# Shaping a nanobody against an XRE-family helix-turn-helix domain

A phenylalanine, flanked by leucines and bordered by polar side chains, marks the binding site on this target, the XRE-family helix-turn-helix domain of a DNA-binding transcriptional regulator from Microbacterium. Every structure and outcome described here is a computational prediction, not a measurement.

Target sequence: MWSRLEAQQFGARVRQLRTQSDLTQEQLAQLVGLTQNHVQLLEAGRNSSKADGPASNPRMTTVYRIADAFGLTPHDLLPAGSATPEE

Starting nanobody: QVQLVESGGGLVQAGGTLKLSCAASGSISTFAAMAWYRQAPGKQRELVASIFQRGSTIYADSVKGRFTISKDNAENTLYLRMNSLKPEDTAVYYCKALGLERGPLVDYWGQGTQVTVSS

In silico complex, binder last:
Amino acid sequence: MWSRLEAQQFGARVRQLRTQSDLTQEQLAQLVGLTQNHVQLLEAGRNSSKADGPASNPRMTTVYRIADAFGLTPHDLLPAGSATPEE
Amino acid sequence: QVQLVESGGGLVQAGGTLKLSCAASGSISTFAAMAWYRQAPGKQRELVASIFQRGSTIYADSVKGRFTISKDNAENTLYLRMNSLKPEDTAVYYCKALGLERGPLVDYWGQGTQVTVSS
């Protein structure tokens, strides 16, 4: 279920929220209690700086922190494959 | 469909204070973020301050300690209190809201209010 595709889709959604708010990666990290490097990796869908390394696998607490800062739910951030059947 | 209207701009002497208001035509409690931007003649529009749905704030370095962003959900109004104004703060100030839809994020912009700080 959670694969490189889901990690990249989640990262793209986070990047969209950040850029539409005109925040730097450092400012978003400060807002949500992460490091700038962590935000960079999440946005890229990666777990490390290695180009062919593993995909990111964010903790649910991280997803909730980001969603909460923008008044969203985790459903609004997570890829469609994570939605409830009623979606 | 959401309208934003800025007010409170004007001419003020350096060191003075102004309070800008941005009245929204609908509830502001559901916006992901609201912000003030400014654009001086011949310059690009820049972020001044943001306030996020849960109340966290971000300020441009040039205004930290002098400006305060706030909102009143009951009055559907965003505020910017500007203290210790400098001629460099002269600009048109715009209100922005980031709307939260289940799909796309939508920007709403006001028409702007002029702030002029004389030396």

Numbering runs sequentially along each chain, with no antibody scheme. Initially, the binder's Ala32 (CDR1) and Phe52 (CDR2) meet target Phe70, its Tyr37 (framework) and Lys96 (CDR3) hold target Asp22, and its Leu105 (CDR3) lies against a helix. Each candidate carries substitutions in the binder and is compared with the parent, the best design so far.

## A32Y, F52W, S56M and K96H

What happens when three side chains grow and Lys96 becomes histidine? The candidate ranks far worse and is dropped. It has no reliable predicted placement, so explanations are tentative: bigger rings may crowd target Phe70, and a mostly neutral histidine would poorly replace the salt bridge to target Asp22.

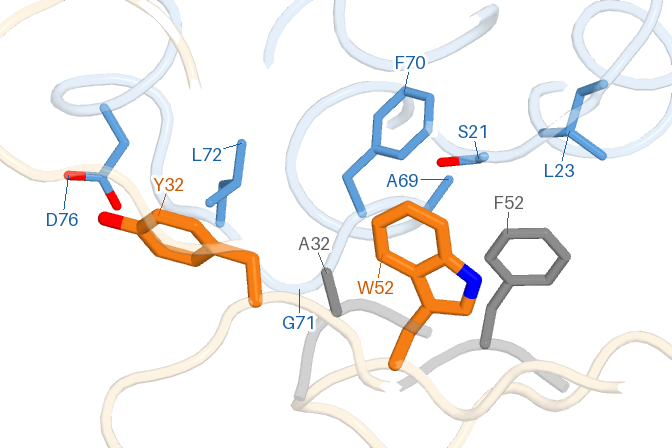
F52W and A32Y near target Leu23 and Phe70, with old side chains gray, new ones orange and target residues blue. Each close-up shows one of several predicted models, with close polar atoms joined by dashes; only those that persist from model to model count as bonds in the text.

## A32D, S56D and L105F

How do two aspartates and a phenylalanine fare? They rank worse, and the parent stays. The binding geometry is uncertain. A charge replacing Ala32 beside target Phe70 could be costly, but the three effects cannot be separated here.

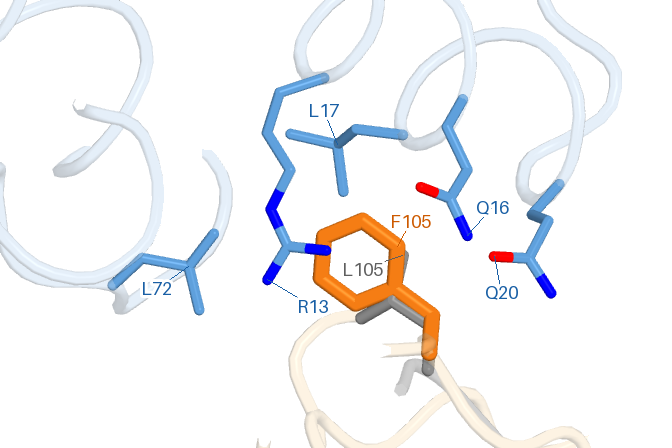
L105F with target Gln16, Leu17 and Gln20.

## L105P

Can proline stand in for Leu105? It ranks worse and is set aside. Leucine rests against target Gln16, Leu17 and Gln20, whereas the proline candidate cannot be placed with confidence. Proline's short reach and constrained backbone may both matter.

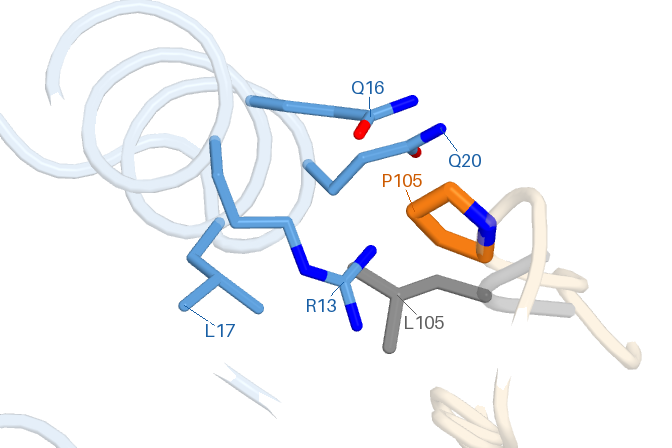
L105P beside target Gln16, Leu17 and Gln20.

## L105F

What does phenylalanine do here alone? This candidate ranks better and becomes the parent. Phe105 keeps leucine's contacts with target Gln16 and Leu17, reaches target Arg13 and Leu72, and hydrogen-bonds through its backbone to target Gln20. The broad ring probably covers the helix more fully. The earlier setback with L105F therefore points to one or both aspartates.

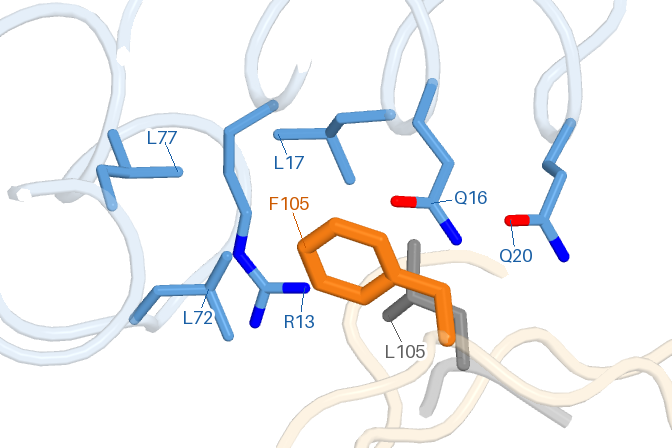
L105F among target Arg13, Gln16, Leu17 and Leu72.

## T30R, F31L, A32L and G103R

What follows from rewriting three CDR1 residues and putting arginine at 103? The result ranks better, and all four carry forward.

Where threonine made no lasting contact, Arg30 forms a salt bridge with target Asp76 and a hydrogen bond to the backbone of target Gly71. Binder position 31 loses a marginal contact, and position 32 shifts from target Phe70 to Leu72. Arg103 keeps glycine's backbone bond to target Arg13 and adds hydrogen bonds to the target backbone at His75 and Leu78. These may offset the like charge of target Arg13 nearby, though no single substitution can claim the gain.

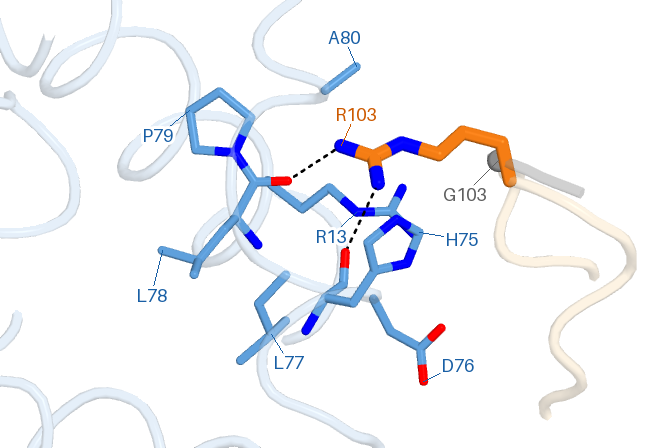
G103R with target Arg13, His75 and Leu78.

## L32P

How does proline compare with the new Leu32? It ranks about the same, so leucine stays. Pro32 touches target Phe70 as well as Leu72. Binder Arg102 gains contacts while Arg30 loses its salt bridge, suggesting that gains and losses cancel.

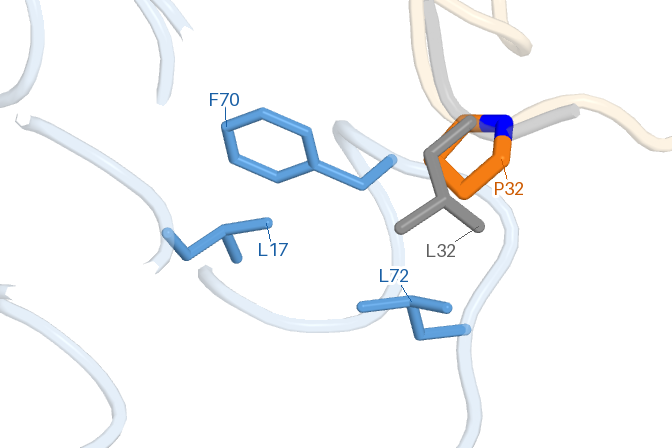
L32P near target Phe70 and Leu72.

## Q53S, R54E, R103W and F105H

Where does changing two residues each in CDR2 and CDR3 lead? To a far worse rank, leaving the parent in place. No dependable pose emerges. Glutamate may be repelled by target Asp68, which Arg54 contacts, and tryptophan is unlikely to reproduce Arg103's hydrogen bonds.

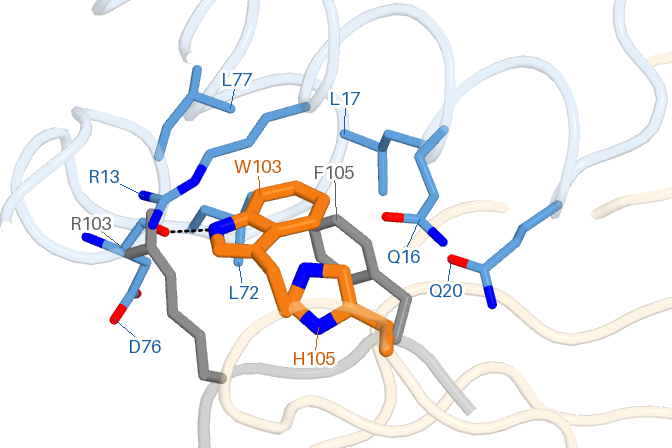
R103W and F105H with target Arg13, Leu17 and Asp76.

## R54G, S56D and I58V

What is the effect of trimming two CDR2 side chains and adding an aspartate? The rank is essentially unchanged, and the parent is kept. Gly54 trades arginine's contacts with target Asp68 and Ala69 for a backbone-to-backbone hydrogen bond with the latter. Asp56 meets target Leu31 more closely, while Val58 only grazes target Leu23 and Gln27, where isoleucine rests.

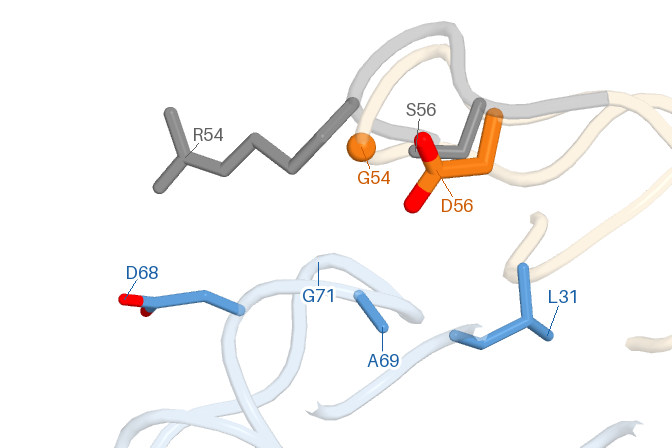
R54G and S56D near target Leu31, Asp68 and Ala69.

## F52M, Q53D and L98Y

What if position 52 loses a ring, 98 gains one and 53 turns acidic? The candidate ranks far worse and is discarded. Its placement is unresolved, but losing Phe52's fit against target Leu23, Leu31 and Phe70 is a plausible cause. A charge near target Phe70 or extra bulk at target Gln20 could also contribute.

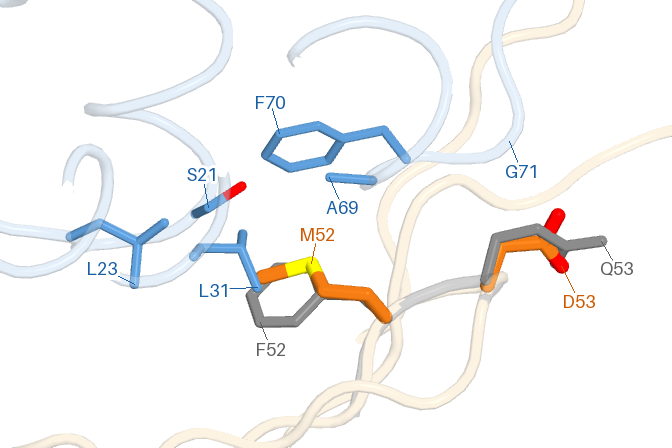
F52M and Q53D, overlaid on the parent's pose, near target Leu23, Leu31 and Phe70.

## R30K, R103N and F105A

Can lysine, asparagine and alanine serve at these positions? Together they rank far worse and are not kept. The complex is too uncertain to read. Alanine presumably uncovers the helix beneath Phe105, and asparagine is probably too short to reach target His75 and Leu78.

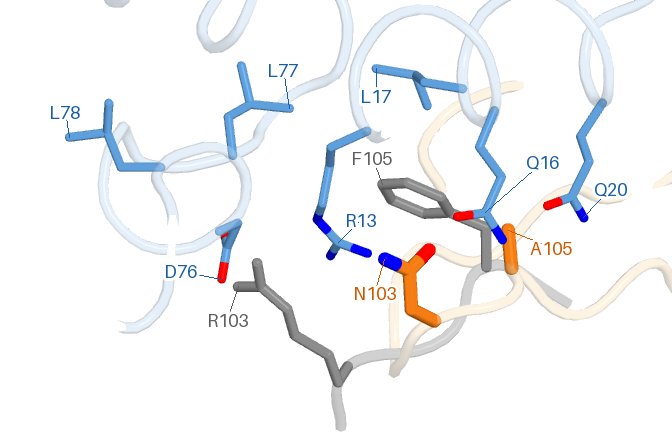
R103N and F105A, superimposed on the parent's pose, with target Arg13, Leu17 and Leu78.

## I58L, R103G and F105L

How does restoring the original 103 and 105 work alongside I58L? This combination ranks far worse, so the parent stands. Gly103 loses the bonds to target His75 and Leu78, Leu105 no longer reaches target Arg13 or Leu72, and Leu58 lets go of target Leu23. The leucine result agrees with the earlier isolated preference for Phe105.

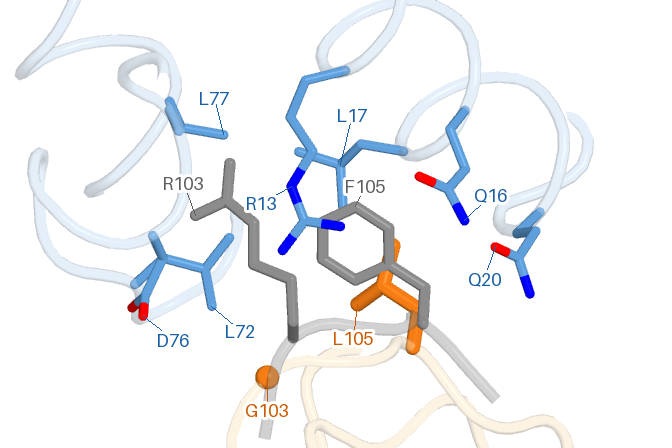
F105L and R103G beside target Arg13, Leu17 and Leu72.

## I58V

Does shortening Ile58 alone matter? The candidate ranks level with the parent, which is retained. Valine keeps contact with target Leu23 but loses Gln27, suggesting that this contact contributes little.

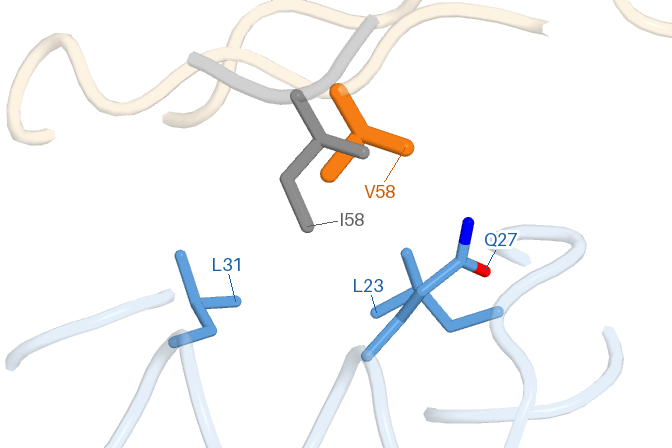
I58V with target Leu23, Gln27 and Leu31.

## R30H, L32V, R103H and D107M

What comes of two histidines, a valine and a methionine? They rank worse and are left behind. His30 loses the salt bridge to target Asp76, and His103 stays against target Arg13 without bonding to His75 or Leu78. Histidine probably lacks the necessary length and charge. Val32 moves from target Leu72 to Phe70, while Met107 gives up aspartate's hydrogen bond to target Gln20.

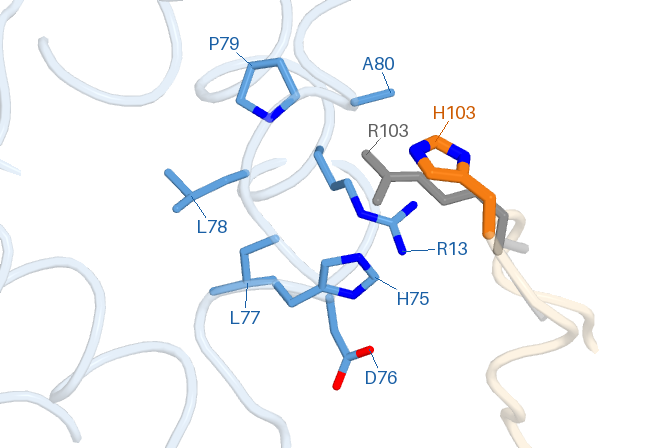
R103H near target Arg13, His75 and Leu78.

## L32F, F52L and S56D

Can leucine and phenylalanine swap places, with aspartate added at 56? The swap ranks worse, and the parent remains. Phe32 spreads across target Leu17, Phe70 and Leu72, but Leu52 retains only target Phe70, losing Leu23 and Leu31. Since S56D appeared in a neutral candidate, the diminished contact at 52 is a likelier explanation.

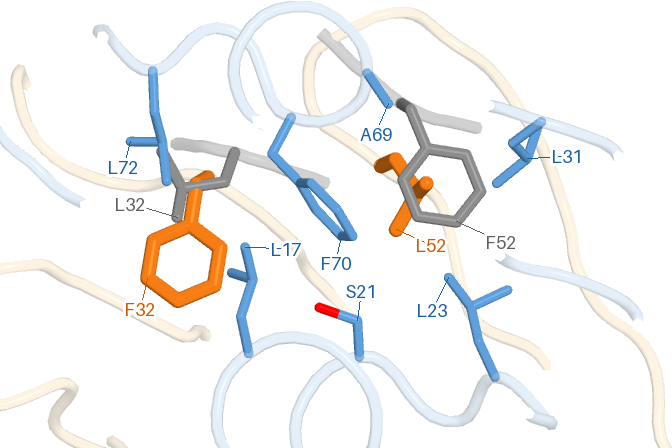
F52L and L32F among target Leu23, Leu31, Phe70 and Leu72.

## R54G, P104N and D107Q

How does glycine at 54 combine with two amides in CDR3? The trio ranks better and gives the new parent. Gly54 again bonds to the backbone of target Ala69. Gln107 hydrogen-bonds to both the side chain and backbone of target Gln20, where aspartate reached only the side chain, although Phe105 loses its own bond there. Position 104 makes no steady contact before or after. Glutamine's extra length may help, but its contribution is not isolated.

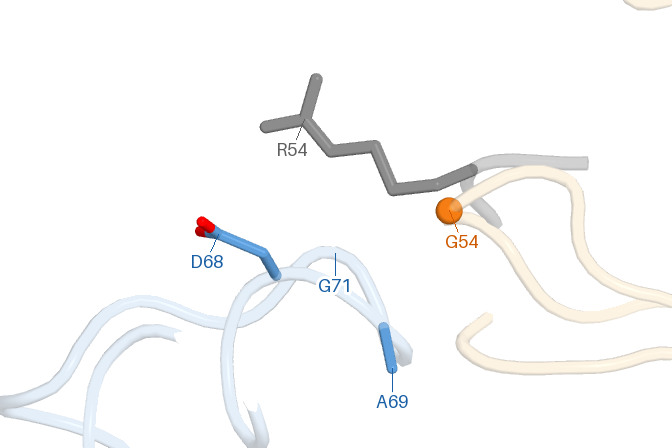
R54G beside target Asp68, Ala69 and Gly71.

## I58V, L98R, L100W and R103K

What happens with valine at 58 and three new CDR3 side chains? The design ranks far worse and goes no further. Arg98 bonds to target Ser21, and Trp100 leaves target Asp76 for Arg13 and Leu72, but Lys103 holds none of arginine's contacts. With I58V previously neutral, suspicion falls on CDR3, where positive charge alone seems insufficient at 103.

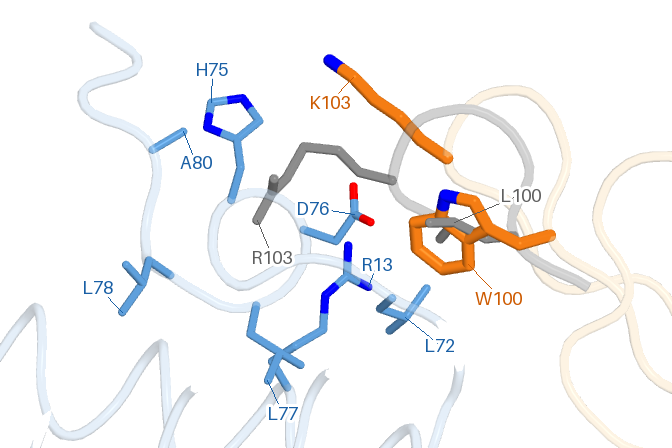
R103K and L100W with target Arg13, Leu72, His75 and Leu78.

## R30T, L32N, F105L and Q107N

How do two reversions and two asparagines compare with the parent? They rank worse and are not adopted. Thr30 loses the salt bridge to target Asp76, Asn32 puts a polar group against target Phe70, and Asn107 scarcely reaches target Gln20. Binder Lys96 also loses its salt bridge. Leu105 keeps the ring's partners this time, so the contacts reveal no cost there.

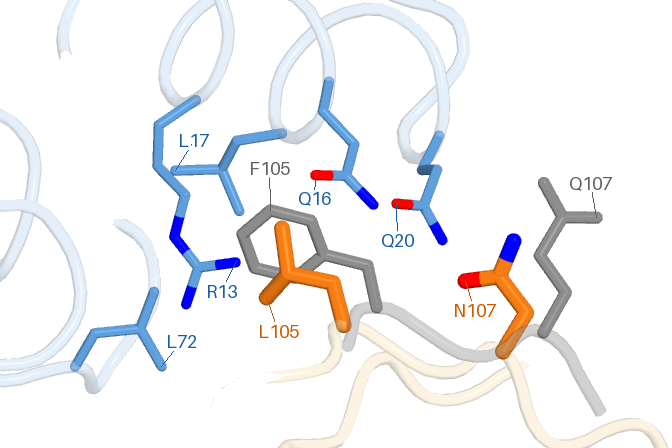
F105L and Q107N near target Gln16, Leu17 and Gln20.

## L32Y, F52N, R103D and F105I

What results from replacing both phenylalanines along with Leu32 and Arg103? The candidate ranks far worse, and the parent holds. No trustworthy arrangement is predicted. Asparagine probably suits the hydrophobic patch under Phe52 poorly, and an aspartate side chain cannot donate Arg103's hydrogen bonds.

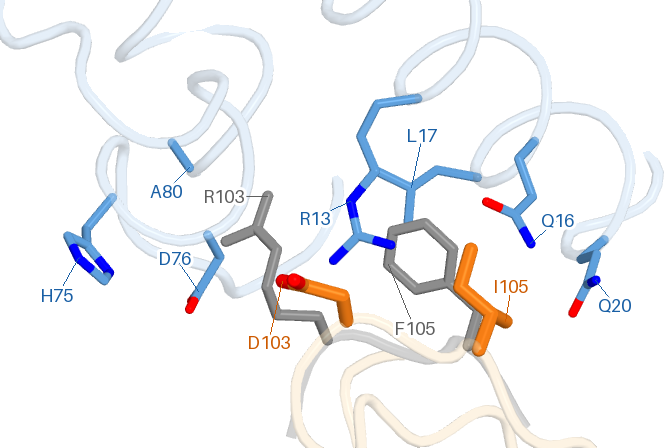
R103D and F105I with target Arg13, Leu17 and His75.

## R103G, F105L and Q107D

What if three CDR3 positions return to their starting residues? The reversion ranks worse, so the parent is kept. Gly103 retains only the backbone bond to target Arg13, Leu105 exchanges target Arg13 for Gln20, and Asp107 loses the bond to that glutamine's backbone. New contacts from binder Phe52 and Ile58 apparently do not compensate.

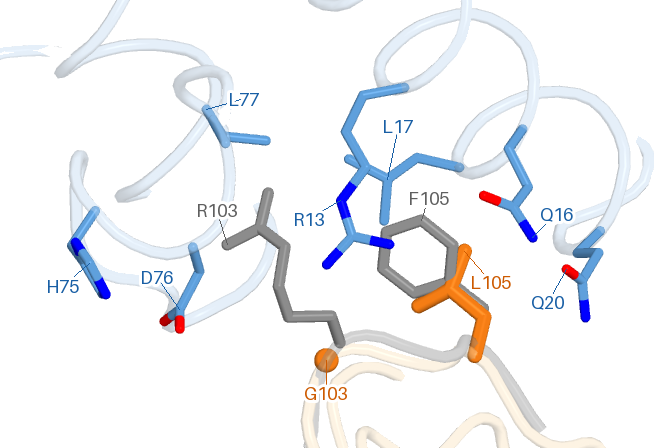
R103G and F105L beside target Arg13, Gln20 and His75.

## The resulting design

The best design carries T30R, F31L, A32L, R54G, G103R, P104N, L105F and D107Q. It ranks far better than the start, and its interface is predicted with confidence.

Final sequence: QVQLVESGGGLVQAGGTLKLSCAASGSISRLLAMAWYRQAPGKQRELVASIFQGGSTIYADSVKGRFTISKDNAENTLYLRMNSLKPEDTAVYYCKALGLERRNFVQYWGQGTQVTVSS

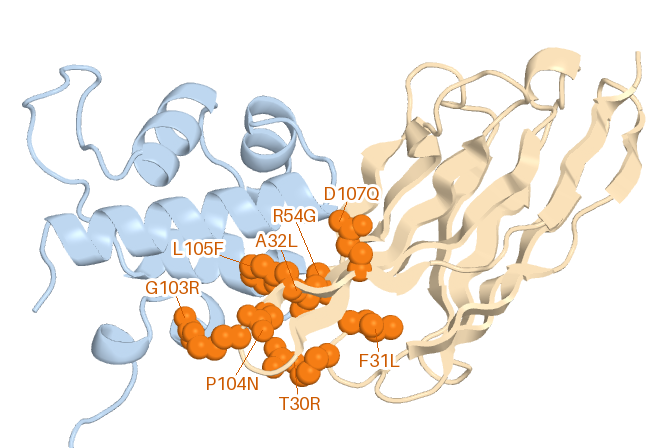
The whole final complex, with the target pale blue, the binder pale orange and side chains that differ from the start as orange spheres.

## What this target wants from a binder

The predictions favor two aromatic anchors: Phe52 against target Leu23, Leu31 and Phe70, and Phe105 along target Arg13, Gln16 and Leu17. Only Phe105's advantage is shown by a single substitution. At binder position 32, a nonpolar leucine or proline suits target Phe70 and Leu72.

Around these, the favored designs use long polar side chains. Arg103 reaches the target backbone at His75 and Leu78, Arg30 pairs with target Asp76, Gln107 bonds to target Gln20, and Tyr37 and Lys96 hold target Asp22. Position 54 can be glycine, and 58 accepts isoleucine or valine.

The predictions argue against proline or leucine at 105. With less certainty, because these substitutions come in groups, they also discourage replacing Phe52, Lys96 or Arg103, even with similar residues, and placing polar side chains at 32.